An arginine stands on one strand of a mixed patch of leucines and charged side chains, the site addressed here on a type II toxin-antitoxin system toxin of the PemK/MazF family from Actinomycetota. The binder is a helical minibinder of 86 residues. All structures and binding effects below are computed, not measured.

Target: MPANRRGDCLERRGDRRHDRRGALVTPAQGDIWWAEAEDRRRPVLVVTRDEAVPVLGRILVAPVTRTVRGIPTEMPLDAADGLPQPCAASFDNLQPIRKSFLTDRLGSIRHRRYEICAALEALADC

Starting binder: SREIRERIGRAARKLVERIAEAIRTSPEEEAKRRISEAVLEVYREFEDELEFVRVLAILLDLAAHNPEAVLRYAERYLREFEAELQ

This is the structural model for those sequences.
Amino acid sequence: MPANRRGDCLERRGDRRHDRRGALVTPAQGDIWWAEAEDRRRPVLVVTRDEAVPVLGRILVAPVTRTVRGIPTEMPLDAADGLPQPCAASFDNLQPIRKSFLTDRLGSIRHRRYEICAALEALADC
Amino acid sequence: SREIRERIGRAARKLVERIAEAIRTSPEEEAKRRISEAVLEVYREFEDELEFVRVLAILLDLAAHNPEAVLRYAERYLREFEAELQ
Repeated sequence: MPANRRGDCLERRGDRRHDRRGALVTPAQGDIWWAEAEDRRRPVLVVTRDEAVPVLGRILVAPVTRTVRGIPTEMPLDAADGLPQPCAASFDNLQPIRKSFLTDRLGSIRHRRYEICAALEALADC
Repeated sequence: SREIRERIGRAARKLVERIAEAIRTSPEEEAKRRISEAVLEVYREFEDELEFVRVLAILLDLAAHNPEAVLRYAERYLREFEAELQ
């Protein structure tokens, strides 16, 4: 009899790579994670402040793309930040996503937190 | 739907007023707290409206460090939103 916890005791695939999901790093501002959508993954930067993460049903992320426009609402990223090539987190395209969409942590730019604040302020200044 | 968009517009207008009042009447740290609480109240009412939730989450982050930027962003959103209601 399945002690059923909904699908969790079921073999979601994989034991799923991370059977200790609770032992994984909780998403934090400045983290870069793979975010899963359908059969594709994309890197995202977690923007939501740590104090808000537990109280929001969705957290805010900036998509990380190879298009770099050099504008105040972007943060350039590279290998030192956990990305294999130059790219940027785009604050023009912030998205609310569920925390469960984050699958694997790639790195963190928490030491650049004031740049996150500056990019957010740039959204307010037109 | 039009009804939902009108509800969002009213909520956004009220939120802008609450943000502005918190800034005028409170020291900065209290203003940040009051703004965060106001944004969370609206978030809970509209959590299925993803475009509005995106704006509310931005406001919540801004409230942590720059209340004036919160007000500017909220006012711009409201102006753009109201222009689209036509």

That arginine is the target's R58. Each variant changes the binder and is compared with the working design, the best one so far.

## L50E

What does L50E, in helix 3, do to binding?

Prediction: Computed binding goes down. The leucine packs against target R58, while glutamate forms a salt bridge with it, and binder L60 and R76 each lose a contact. An exposed charge pair may be worth less than nonpolar cover for the arginine's long stem.

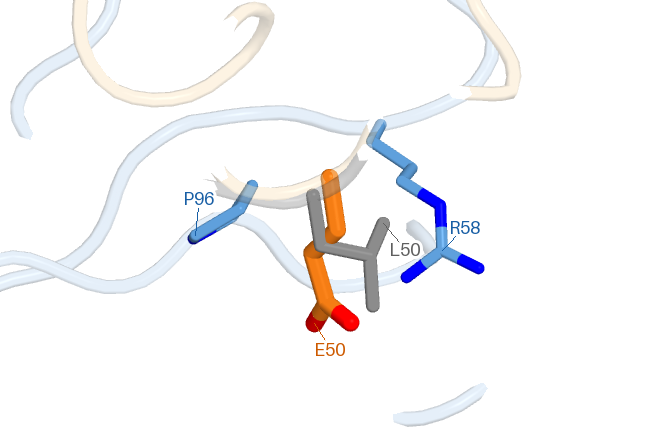
L50E beside target R58 and P96, with the old side chain gray, the new one orange and target residues blue. These views use one predicted model apiece and draw its polar contacts as dashes; some don't hold up in repeat predictions, and the text doesn't count them.

## D61E and Y73V

How do D61E in helix 3 and Y73V in helix 4 fare together?

Prediction: The modelled interface improves, and this becomes the working design. Glutamate keeps the aspartate's hydrogen bond to the backbone of target R49 and adds one to Q29. Valine retains the tyrosine's contact with target A124 but lets go of L123. The longer acid may fit better, though neither change can be credited alone.

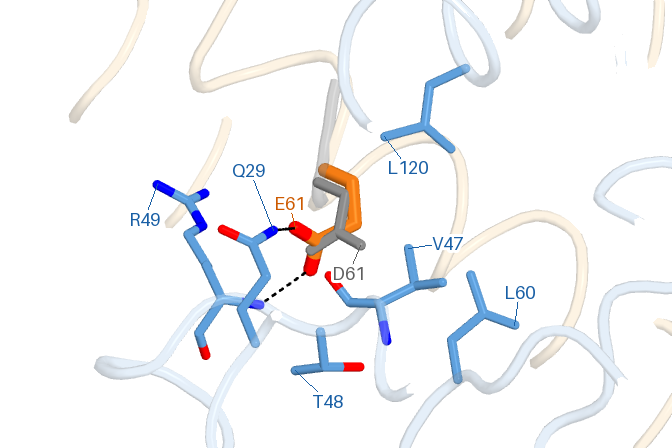
D61E among target Q29, V47, T48, R49, L60 and L120.

## I58R

What follows from I58R, in helix 3?

Prediction: Computed binding drops sharply, and no reliable pose emerges. The isoleucine rests on target L94, in a leucine-rich area that probably cannot accommodate a long, charged side chain.

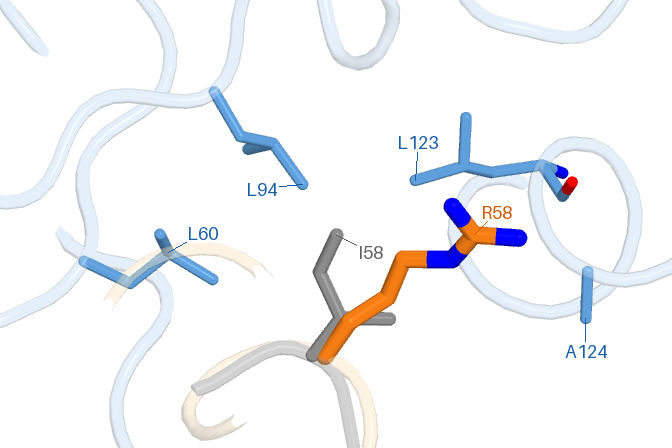
I58R laid onto the earlier design's pose, near target L60, L94, L123 and A124.

## E47D and R54K

What happens with E47D, in the loop before helix 3, and R54K, within that helix?

Prediction: Predicted affinity is far lower, with the binder's placement uncertain. Binder E47 hydrogen-bonds to the backbone of target G57 and R58, while binder R54 bonds to the backbone of L94 and lies against P96. Both changes preserve charge, so reach or bonding geometry may matter at one or both positions.

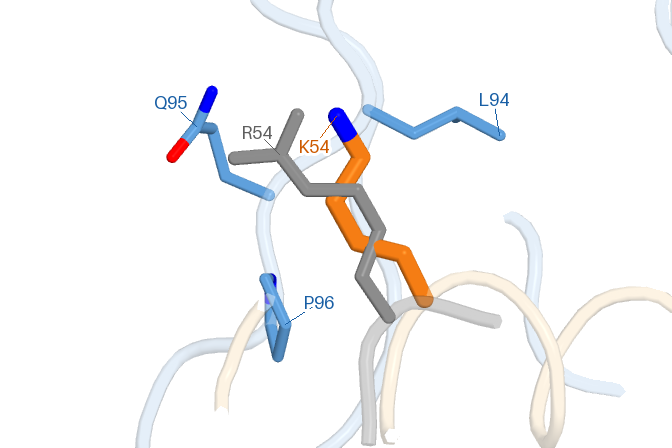
R54K next to target L94, Q95 and P96.

## L40F

How does helix 2 respond to L40F?

Prediction: The modelled interface deteriorates. Both side chains touch target V55 and L56, so the ring finds no new partner. Binder E47 loses contacts with target G57 and R58, suggesting that the extra bulk nudges the nearby loop.

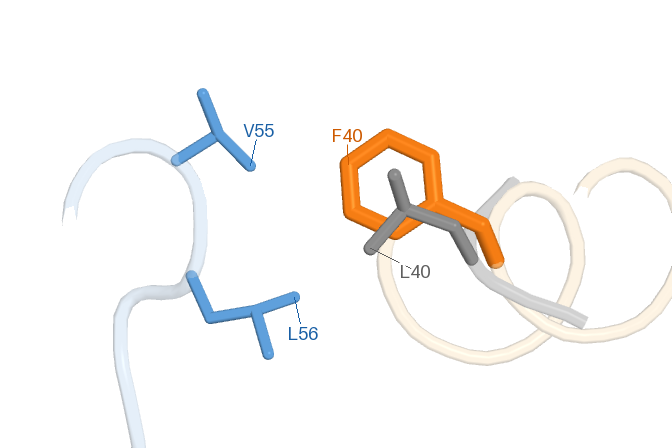
L40F against target V55 and L56.

## Y43M and D48Q

What about Y43M in helix 2, with D48Q in the following loop?

Prediction: Computed binding falls steeply. Methionine still meets target L56 but lacks the tyrosine's hydrogen bond to the R58 backbone. Glutamine only grazes target R58, giving up the aspartate's salt bridges to R58 and R98. Either loss could be responsible.

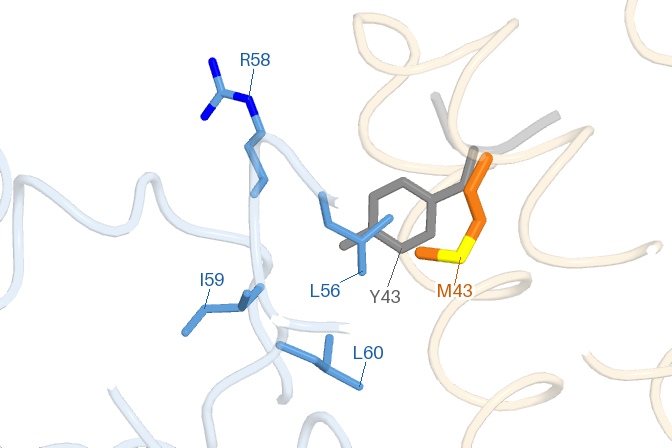
Y43M with target L56, R58, I59 and L60.

## E61Q

What is the effect of E61Q, in helix 3?

Prediction: Predicted affinity is much lower. Glutamine keeps the hydrogen bonds to target Q29 and the R49 backbone, but trades packing on V47, T48 and R49 for L120. Since the shapes are so alike, the missing negative charge near R49 is a likely cause.

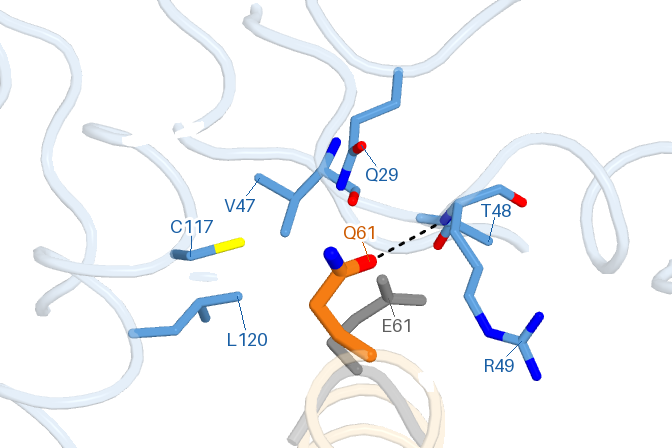
E61Q among target Q29, V47, T48, R49, C117 and L120.

## A57L

Where does A57L, in the middle of helix 3, lead?

Prediction: Computed binding goes up, and the change is carried forward. Alanine touches only target L60, whereas leucine also reaches L56, I59 and P96. Filling this hydrophobic hollow apparently outweighs the contacts that binder E47 loses.

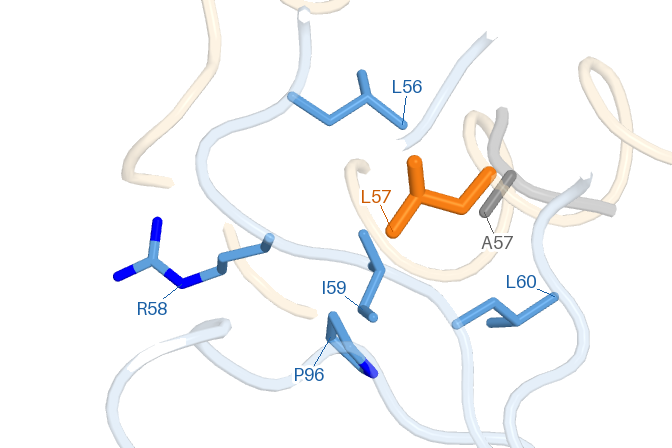
A57L amid target L56, R58, I59, L60 and P96.

## L57F

And what does L57F do at the same position?

Prediction: Predicted affinity is lower. The ring exchanges target P96 for R58, and binder S36 and Y43 lose hydrogen bonds, although binder R54 gains some. Phenylalanine seems too bulky to fit without disturbing helix 2.

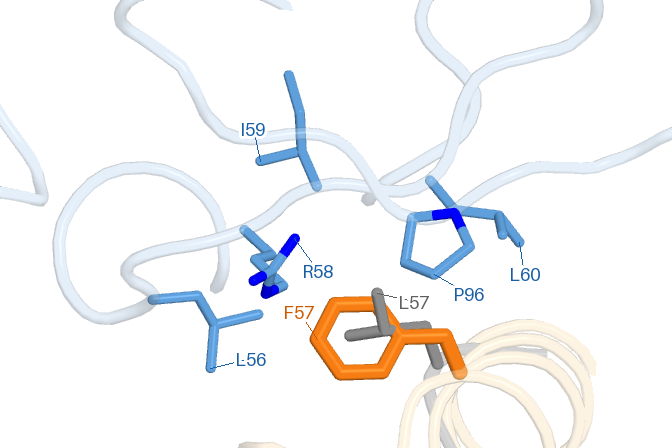
L57F amid target L56, R58, I59, L60 and P96.

## E61T

How does E61T play out in helix 3?

Prediction: The modelled interface deteriorates. Threonine keeps only the contact with target L120, surrendering the hydrogen bonds to Q29 and the R49 backbone and the packing on V47, T48 and R49. Short and neutral, it appears unable to stand in for the acid.

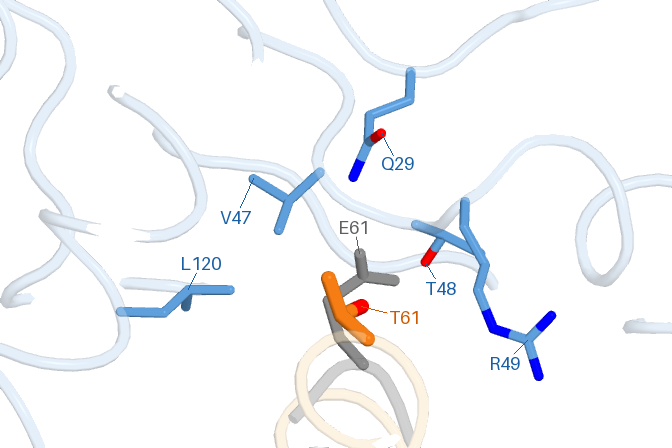
E61T near target Q29, V47, T48, R49 and L120.

## R54Y and N66L

What comes of R54Y in helix 3, plus N66L in the loop after it?

Prediction: Computed binding goes down heavily. Tyrosine keeps the arginine's contacts with target L94 and P96, and adds L60 and a bond to the L94 backbone. Leucine loses the asparagine's hydrogen bond to target E121 and finds no lasting partner. The binder shifts, pulling its Y43 off target L56, but which change moves it is unclear.

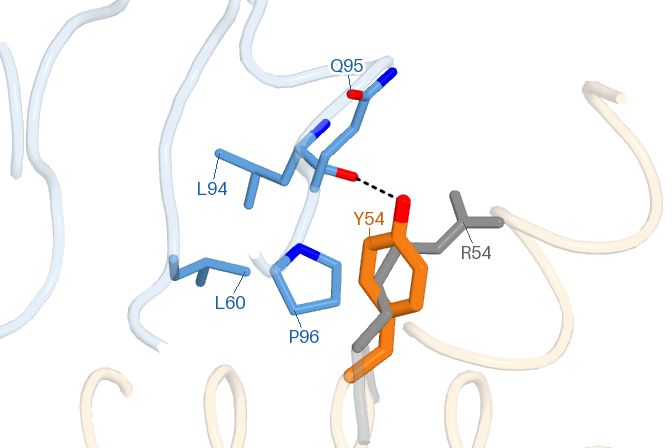
R54Y beside target L60, L94, Q95 and P96.

## H65I

What does H65I, at the end of helix 3, bring?

Prediction: Predicted affinity is higher, so isoleucine joins the working design. Like histidine it packs on target C117 and E121, and it also reaches L120. Binder I58 and L62 gain contacts with target L123 and A124, while binder E61 loses its bond to Q29. A branched nonpolar side chain seems to seat the two helices together more snugly.

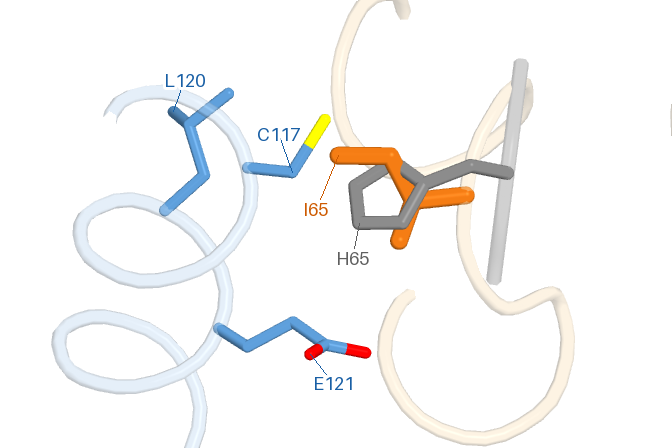
H65I against target C117, L120 and E121.

## R54L and E61Y

How does helix 3 take R54L together with E61Y?

Prediction: The modelled interface deteriorates severely, leaving no trustworthy pose. The side chains of binder R54 and E61 bond to the backbone of target L94 and R49, respectively. Leucine cannot make such a bond, and tyrosine may crowd the acid's niche, but their effects cannot be separated.

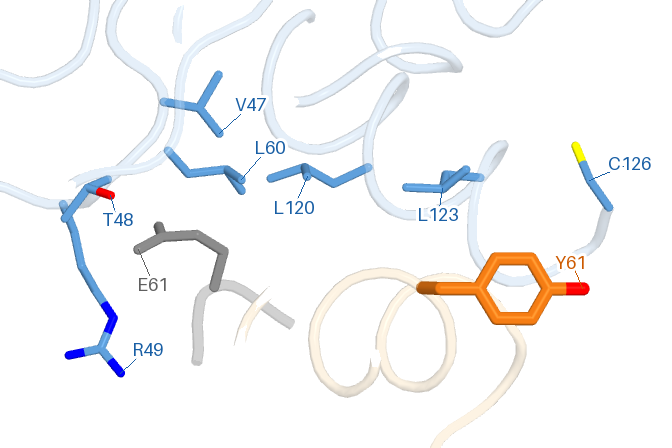
E61Y laid onto the earlier design's pose, near target V47, T48, R49, L60, L120, L123 and C126.

## E61L

What results from E61L, in helix 3?

Prediction: Computed binding goes down. Leucine packs on target V47, R49 and L120, but loses T48 and the R49 backbone bond, and binder I58 slips off target L94 and L123. Nonpolar packing alone does not appear to replace the acid.

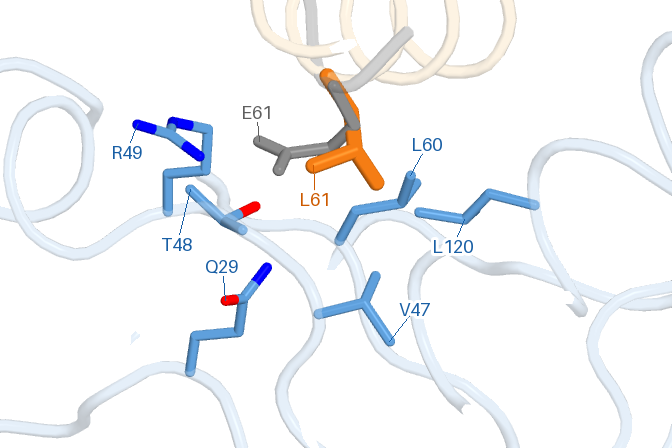
E61L among target Q29, V47, T48, R49, L60 and L120.

## E61Q in a new setting

How does E61Q behave now that the binder carries L57 and I65?

Prediction: Again, predicted affinity is far lower. Glutamine preserves the bond to the backbone of target R49 and most of the packing, except on R49 itself, while binder L60 and L62 each lose a contact. This points once more to charge, though the contacts do not explain why glutamine costs more than leucine.

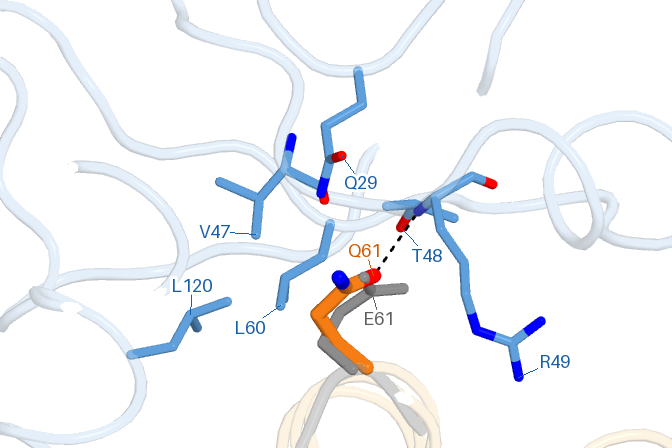
E61Q with target Q29, V47, T48, R49, L60 and L120.

## L57R

What happens to binding with L57R, in helix 3?

Prediction: Computed binding plunges, and the binder has no dependable placement. The leucine nestles among target L56, I59, L60 and P96. Arginine would probably bury a positive charge there, close to the target's own R58.

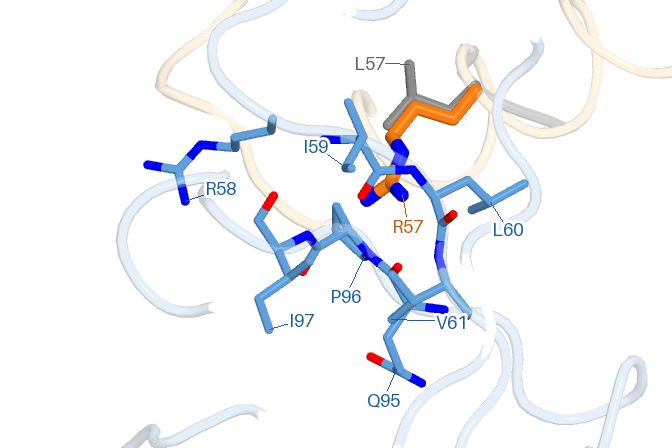
L57R laid onto the earlier design's pose, near target R58, I59, L60, V61, Q95, P96 and I97.

## L50I

What does L50I do, early in helix 3?

Prediction: Predicted affinity is essentially unchanged, and leucine stays. Both isomers lie against target R58, suggesting that nonpolar character matters more here than the branching point.

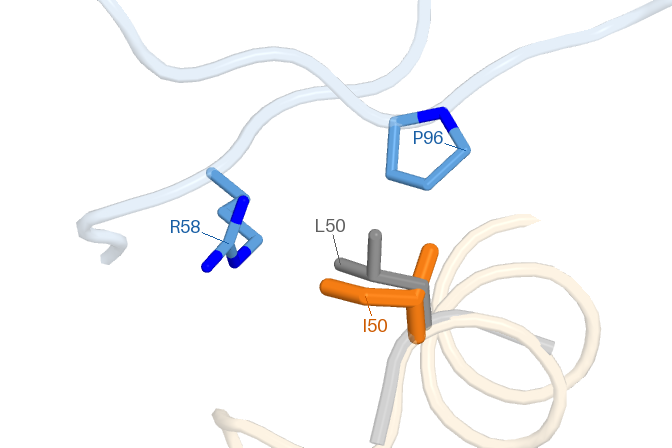
L50I beside target R58 and P96.

## What this target wants

The best design overall carries A57L, D61E, H65I and Y73V. Its predicted binding is far better than the starting binder's, and its interface is modelled with confidence.

Final binder: SREIRERIGRAARKLVERIAEAIRTSPEEEAKRRISEAVLEVYREFEDELEFVRVLLILLELAAINPEAVLRVAERYLREFEAELQ

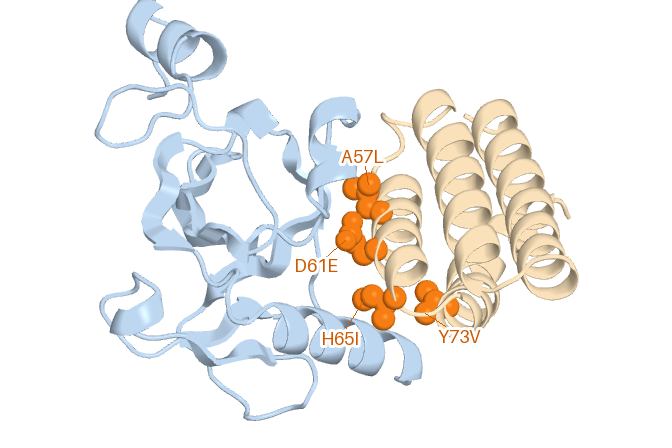
The whole final complex, with the target pale blue, the binder pale orange and the side chains that differ from the start as orange spheres.

The predictions favor a binder whose helix 3 presents medium-sized aliphatic side chains: L57 in the hollow formed by target L56, I59, L60 and P96; I58 on target L60, L94 and L123; and I65 against target C117, L120 and E121. Leucine or isoleucine at binder position 50 suits target R58. Among these, binder position 61 calls for an acid, with glutamate bonded to the backbone of target R49 outperforming every neutral replacement tried.

Around this core, the models favor keeping binder Y43 and R54, which bond to the target's backbone, and D48, which pairs with target R58, although these were changed only in combination. They disfavor arginine at binder positions 57 and 58, phenylalanine at 40 and 57, glutamate at 50, and removal of the charge at 61.